# Mutating a nanobody against a glutaredoxin

The binder covers a patch of glutaredoxin from Candidatus Marinimicrobia made up of an exposed loop, the helix that follows it and the edges of nearby strands. The patch mixes nonpolar side chains with polar and charged ones.

Target sequence: MKEGLKREQNTKIDVKLFVTNLCPQCVIAIDRIDRIARNNKQIDVEIVNVSNGSAGAQQFEKLTDTPYFLIQEKYVVPGTSSENYILNALKTAGAIV

Starting binder, a nanobody (VHH): QVQLVESGGGSVQAGGSLRLSCAASGSISAFNMMGWYRQAPGKQRELVAAISVNGETLYADFVKGRFTISRDNAKNTVYLQMNSLKPEDTAVYYCKAYRFRSSGSGELEEYWGQGTQVTVSS

Co-folded model of the target and the binder:
Amino acid sequence: MKEGLKREQNTKIDVKLFVTNLCPQCVIAIDRIDRIARNNKQIDVEIVNVSNGSAGAQQFEKLTDTPYFLIQEKYVVPGTSSENYILNALKTAGAIV
Amino acid sequence: QVQLVESGGGSVQAGGSLRLSCAASGSISAFNMMGWYRQAPGKQRELVAAISVNGETLYADFVKGRFTISRDNAKNTVYLQMNSLKPEDTAVYYCKAYRFRSSGSGELEEYWGQGTQVTVSS
């Protein structure tokens, strides 16, 4: 059972980045999370387009202005946040408490 | 498979101008965004400018006011007009394009050019 407790620290961190078409600020968010994901294999990133008429808009409710991250289906982080801020949010979301 | 070919790089003296071109093998209207990045030796690649399919633009703070990104759908080309060049602008400049591969999946198709060298001497 001791191995079961440690498996939570190895669980992939689910990150969704919500974007719209015609969103230059989304470029910055995509670039940042791509870099972070390349350096942190425990992160599972999905980029979701929530423009009107998209399948993403049918599947997901828009929580705030795009771009934004939804980490572990709980933590909402502005997509314009600095890379360090995003990294800290990801580390906090992956910590076992 | 989309190909992006940069051109227009070269050597120029400080204060000079260059116009970079990024020609796509397909319609640029198919991409949600296109942009220019640069990488100087020993530095991370950084965004210079981006332009959406609707013509909305974004510029990095360091180049705002000196560079202009534009698009020509008929030629399937994105341009970067660089004025008032400084030695600090010396880098390899890369074109990037991306689009969403399918509705709602969130997976992104990204395409990069091979790069064009810009050298600005004092």

All structures and effects on binding here are computed, and none has been tested by experiment. Residues are numbered sequentially along each chain, not by an antibody scheme. Each mutant changes the binder and is compared with the best design so far, initially the starting sequence.

## 1. Positions 56 and 58

In the binder's CDR2, Glu56 rests on target Pro24, and Leu58 on target Pro24 and Ile28. What do aspartate in place of Glu56 and phenylalanine in place of Leu58 do to predicted affinity? They leave it about the same, so neither is kept.

Phe58 touches only Pro24, and Asp56 has no lasting contact. Binder Tyr37 and Lys96 lose their hydrogen bond and salt bridge to target Asp31, which suggests those links are dispensable.

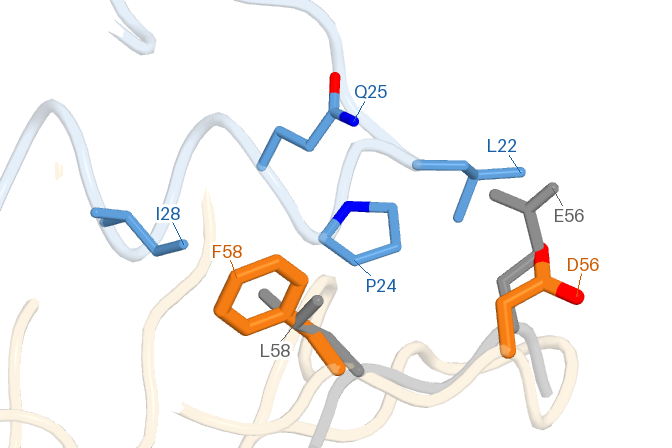
Phenylalanine in place of Leu58 and aspartate in place of Glu56 near target Pro24 and Ile28, with old side chains gray, new ones orange and target residues blue. Each close-up shows one of several predicted models, with close polar atoms joined by dashes; the discussion ignores those that don't recur across predictions.

## 2. Position 106

Gly106 in CDR3 grazes target Glu46 and Ile47. With phenylalanine in place of Gly106, is the binder expected to attach better? No, less well.

No reliable binding position emerges. The loop may need glycine's flexibility or small size.

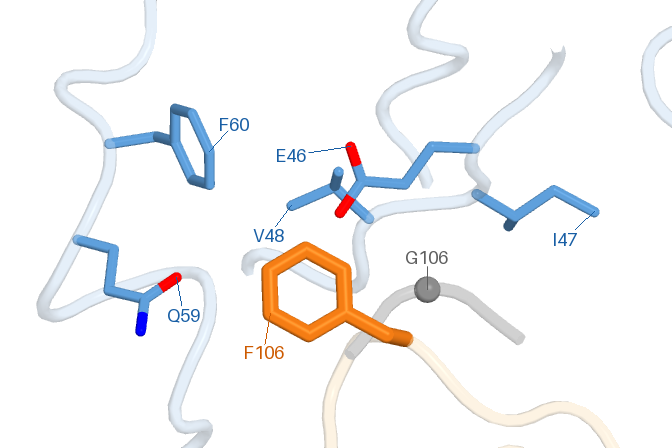
Phenylalanine in place of Gly106 near target Glu46 and Ile47.

## 3. Position 33

Met33 in CDR1 lies against target Cys23, Pro24 and Val27. Had the binder carried histidine in place of Met33, would its modeled hold be firmer? No, weaker.

The mutant cannot be placed with confidence. Histidine's compact, polar ring may be a poor substitute on this largely nonpolar spot.

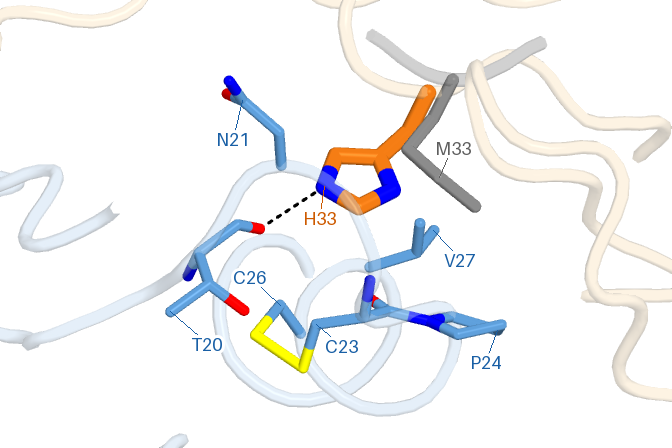
Histidine in place of Met33 near target Cys23, Pro24 and Val27.

## 4. Positions 104 and 108

In CDR3, Gly104 brushes target Glu46, Ala55 and Gly56, while Leu108 sits on target Ile30 and Ile47. What does aspartate in place of both Gly104 and Leu108 do to predicted affinity? It reduces it.

The binding position becomes uncertain. Negative charge could be unwelcome near Glu46, beside the isoleucines, or both.

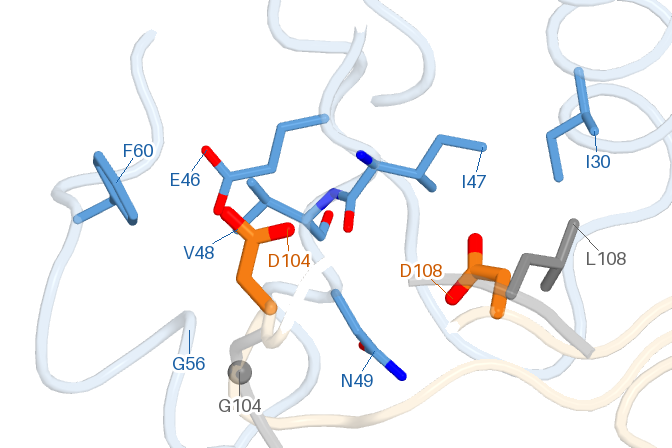
Aspartates in place of Gly104 and Leu108, laid onto the earlier design's pose near target Ile30, Glu46 and Ile47.

## 5. Positions 58 and 100

Leu58 contacts target Pro24 and Ile28, and CDR3's Phe100 contacts target Val19, Ile47 and Asn49. With alanine in place of Leu58 and tryptophan in place of Phe100, is the binder expected to attach better? Yes, and this becomes the best design so far.

The binder shifts. Ala58 adds target Gln25 to its contacts, and Trp100 trades Ile47 for Asn21. In the framework, Gln44 gains a hydrogen bond to target Arg38 and Leu47 meets target Asp31. The Tyr37 and Lys96 bonds to Asp31 disappear, as does Leu108's packing on Ile30. A smaller side chain at the helix and a broader ring at the strands may together allow a better fit.

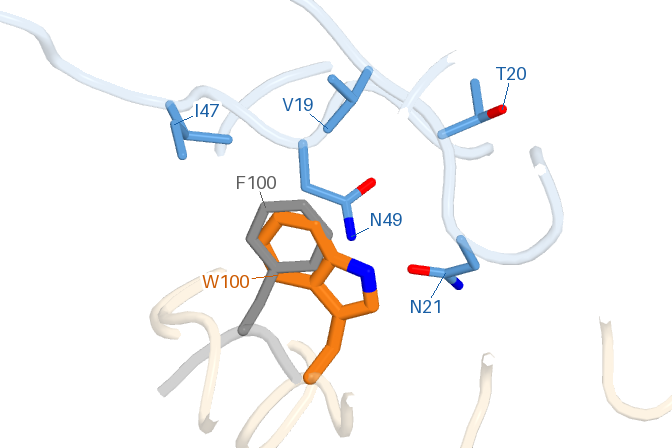
Tryptophan in place of Phe100 near target Val19, Asn21, Ile47 and Asn49.

## 6. Position 50

Ala50 in CDR2 touches target Val27. Had the binder carried tryptophan in place of Ala50, would its modeled hold be firmer? No, far weaker.

No convincing complex forms, probably because the large ring has no room against the helix.

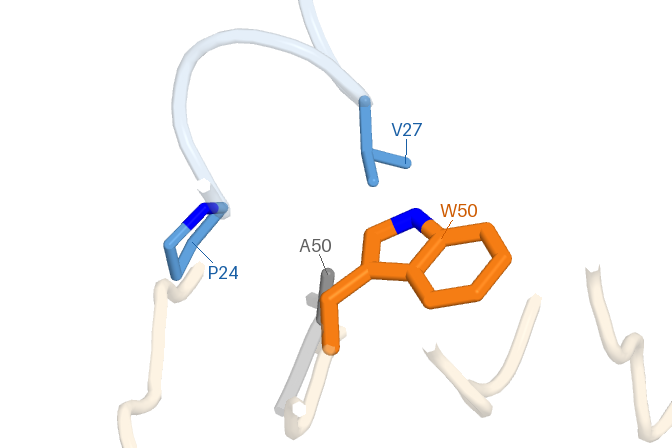
Tryptophan in place of Ala50 near target Pro24 and Val27.

## 7. Position 53

Val53 in CDR2 leans on target Leu22. What does serine in place of Val53 do to predicted affinity? It raises it, and Ser53 joins the best design so far.

Serine only skims Leu22, but binder Ser52 now packs there, Ala50 reaches target Pro24, and Trp100 reaches target Ile47. Removing the branched valine may let its neighbors settle closer.

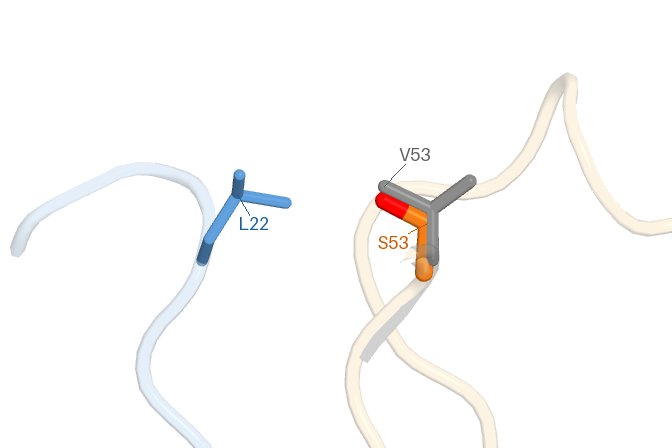
Serine in place of Val53 beside target Leu22.

## 8. Positions 58 and 100

Ala58 meets target Pro24, Gln25 and Ile28, while Trp100 covers target Val19, Asn21, Ile47 and Asn49. With leucine in place of Ala58 and serine in place of Trp100, is the binder expected to attach better? No, far less well.

The mutant finds no dependable position. Serine cannot cover the ring's surface and leucine may crowd the helix, but this pair alone cannot separate the effects.

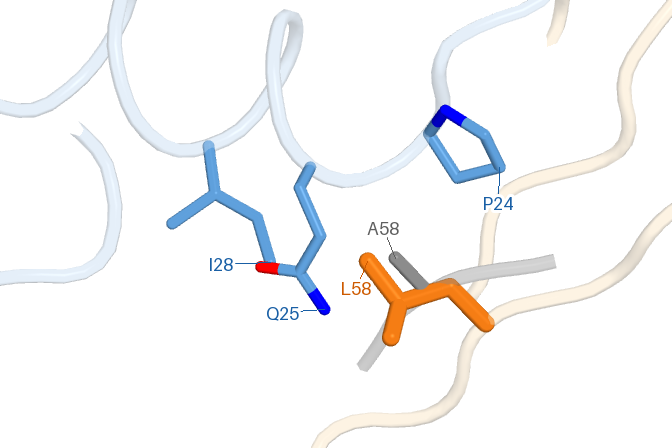
Leucine in place of Ala58 near target Pro24, Gln25 and Ile28.

## 9. Position 50

Ala50 now touches target Pro24 and Val27. Had the binder carried leucine in place of Ala50, would its modeled hold be firmer? No, far weaker.

As with tryptophan, the placement is unreliable. Both are nonpolar, so size is the likely problem.

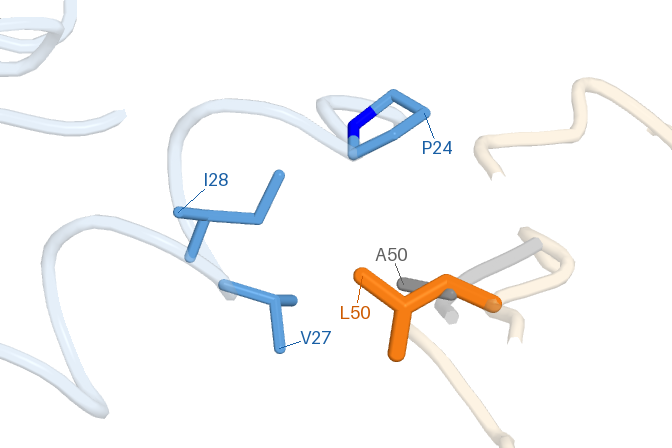
Leucine in place of Ala50 near target Pro24, Val27 and Ile28.

## 10. Positions 57 and 105

CDR2's Thr57 grazes target Pro24, and CDR3's Ser105 grazes target Ala55. What does asparagine in place of both Thr57 and Ser105 do to predicted affinity? It changes little, and neither mutation is kept.

Asn57 stays marginal, while Asn105 hydrogen-bonds to Ala55's backbone. An exposed bond may do little more than replace one to water.

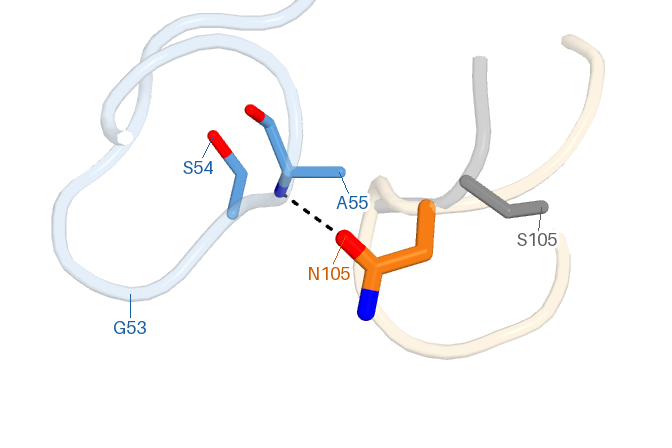
Asparagine in place of Ser105 near target Gly53, Ser54 and Ala55.

## 11. Position 58

Ala58 sits against target Pro24, Gln25 and Ile28. With leucine in place of Ala58 alone, is the binder expected to attach better? No, less well.

Leucine touches the same residues, and Tyr37 regains its bond to target Asp31. However, the binder loses Gln44's bond to Arg38, Leu47's contact with Asp31 and Ala50's with Pro24. The extra bulk seems to prop it away from the helix. The larger drop in mutant 8 suggests that Trp100 matters too.

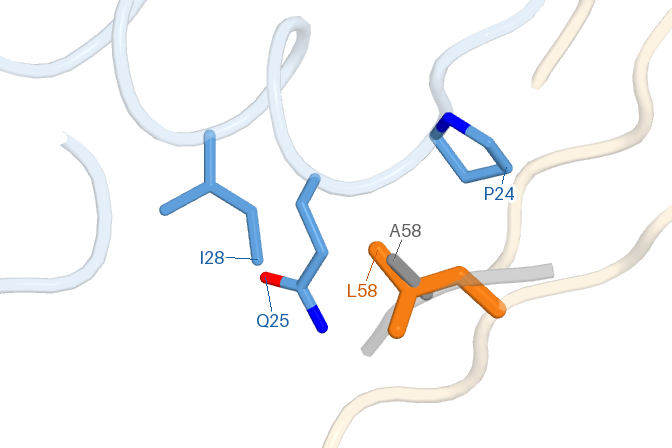
Leucine in place of Ala58 beside target Pro24, Gln25 and Ile28.

## 12. Position 58

Ala58 faces the same stretch of target helix. Had the binder carried glutamate in place of Ala58, would its modeled hold be firmer? No, weaker.

Glutamate keeps the local contacts, but Gln44 again loses target Arg38. Since polar and nonpolar replacements both cost this bond, size looks like the shared cause.

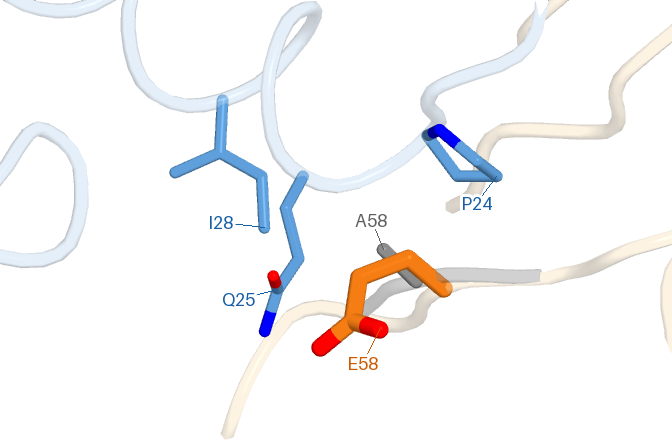
Glutamate in place of Ala58 near target Pro24, Gln25 and Ile28.

## 13. Positions 58 and 100

Ala58 rests on the target helix, and Trp100 spans target Val19, Asn21, Ile47 and Asn49. What do threonine in place of Ala58 and histidine in place of Trp100 do to predicted affinity? They reduce it sharply.

No trustworthy arrangement appears. Threonine adds a branch and histidine offers less nonpolar surface, so either could contribute.

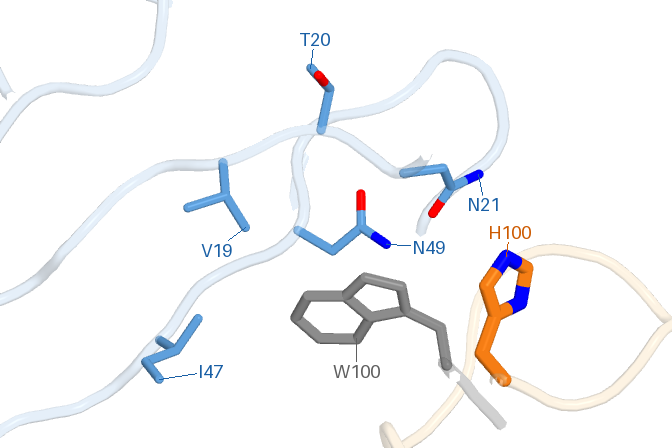
Histidine in place of Trp100, laid onto the earlier design's pose near target Val19, Asn21, Ile47 and Asn49.

## 14. Position 106

Gly106 now has no persistent target contact. With valine in place of Gly106, is the binder expected to attach better? No, less well.

Valine gains a contact with target Asn49, so contacts do not explain the loss. Taken with the phenylalanine result, this suggests glycine serves the loop's shape.

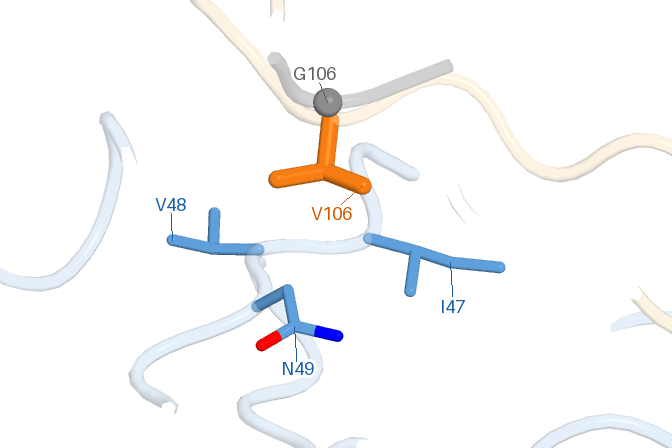
Valine in place of Gly106 near target Ile47, Val48 and Asn49.

## 15. Positions 57 and 58

Thr57 brushes target Pro24, and Ala58 contacts Pro24, Gln25 and Ile28. Had the binder carried glutamate in place of Thr57 and phenylalanine in place of Ala58, would its modeled hold be firmer? No, far weaker.

Glu57 makes no stable contact and Phe58 misses Ile28. Binder Gln44, Leu47 and Ala50 lose the same contacts as in mutant 11. Crowding at 58 is plausible in this shifted position, though glutamate may share the blame.

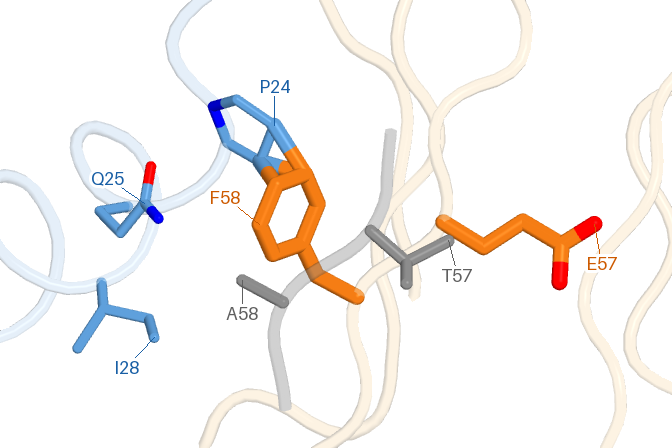
Glutamate in place of Thr57 and phenylalanine in place of Ala58 near target Pro24, Gln25 and Ile28.

## 16. Positions 52 and 108

Ser52 rests on target Leu22, while Leu108 lightly touches target Ile30 and Ile47. What do glycine in place of Ser52 and tryptophan in place of Leu108 do to predicted affinity? They reduce it greatly.

Gly52 leaves Leu22 and just brushes target Pro24, while Trp108 packs against Ile30. A looser CDR2 or a crowded CDR3 could be responsible.

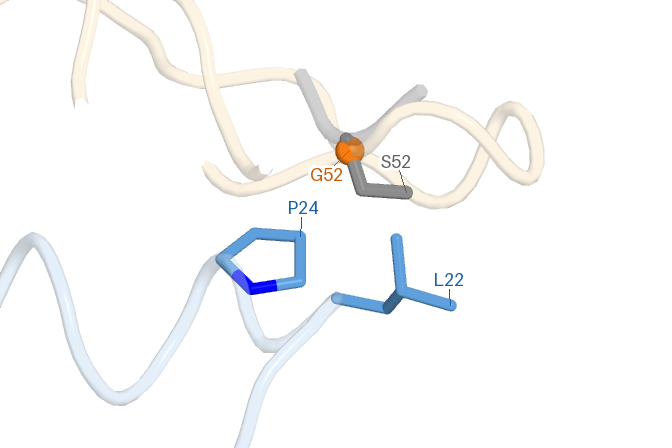
Glycine in place of Ser52 near target Leu22 and Pro24.

## 17. Positions 53 and 56

Ser53 skims target Leu22, and Glu56 lies on target Pro24. With arginine in place of Ser53 and asparagine in place of Glu56, is the binder expected to attach better? No, about as before, so neither is kept.

Arg53 packs against Leu22 and Asn56 keeps Pro24. These positions appear to tolerate varied polar side chains.

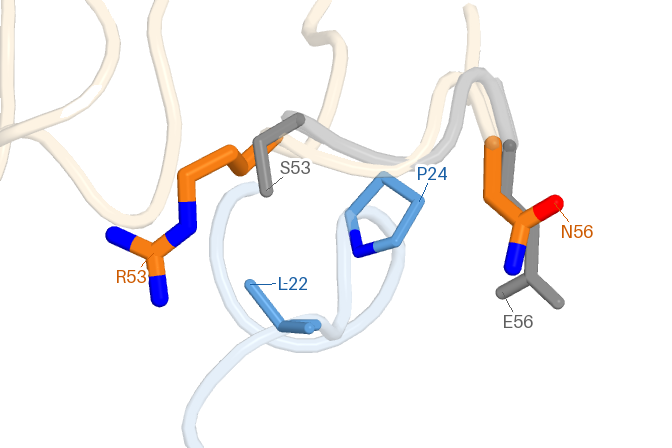
Arginine in place of Ser53 and asparagine in place of Glu56 near target Leu22 and Pro24.

## 18. Position 33

Met33 now contacts target Cys23 and Val27. Had the binder carried tyrosine in place of Met33, would its modeled hold be firmer? Yes, far firmer, and the mutation is kept.

Tyr33 retains both contacts, adds target Asn21 and hydrogen-bonds to the backbone of target Thr20. Binder Asn32 bonds to Asn21, Ser103 packs against target Asn49, and Gly104 forms a backbone-to-backbone hydrogen bond with Asn49. Tyrosine probably combines nonpolar cover with a polar reach that histidine lacks, although histidine was tried in an earlier design.

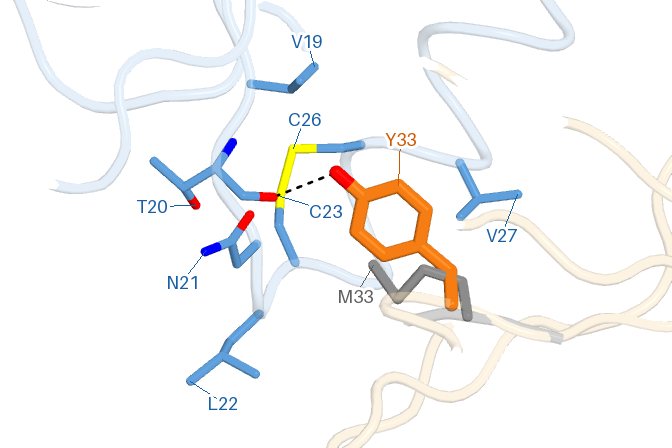
Tyrosine in place of Met33 near target Thr20, Asn21, Cys23 and Val27.

## What this target wants

The best design overall carries Tyr33, Ser53, Ala58 and Trp100. It is predicted to bind far better than the start, with a confidently modeled interface.

Final sequence: QVQLVESGGGSVQAGGSLRLSCAASGSISAFNYMGWYRQAPGKQRELVAAISSNGETAYADFVKGRFTISRDNAKNTVYLQMNSLKPEDTAVYYCKAYRWRSSGSGELEEYWGQGTQVTVSS

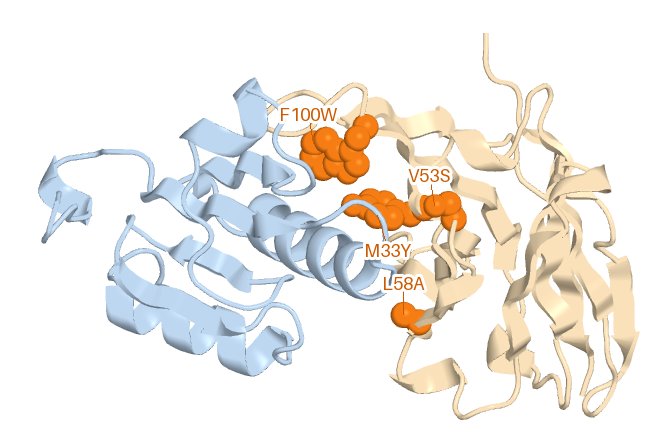
The final complex, with the target pale blue, the binder pale orange and side chains that differ from the start as orange spheres.

The predictions favor two aromatic anchors on the binder. Tyrosine at 33 covers target Cys23 and Val27 while bonding to Thr20's backbone. Tryptophan at 100, never changed on its own, covers target Val19 and Ile47 through Asn49.

Against the target helix, they favor alanine at 50 and 58, with framework Leu47 packing alongside and Gln44 reaching target Arg38. Near target Leu22, they favor keeping Ser52 and a polar residue at 53. Binder Asn32 and Ser103 through Ser105 add hydrogen bonds, and Gly106 is best left unchanged.

The changes to avoid, by these predictions, are bulk at 50, 58 or 106, histidine at 33 and, less certainly, a smaller polar residue at 100 or paired aspartates at 104 and 108.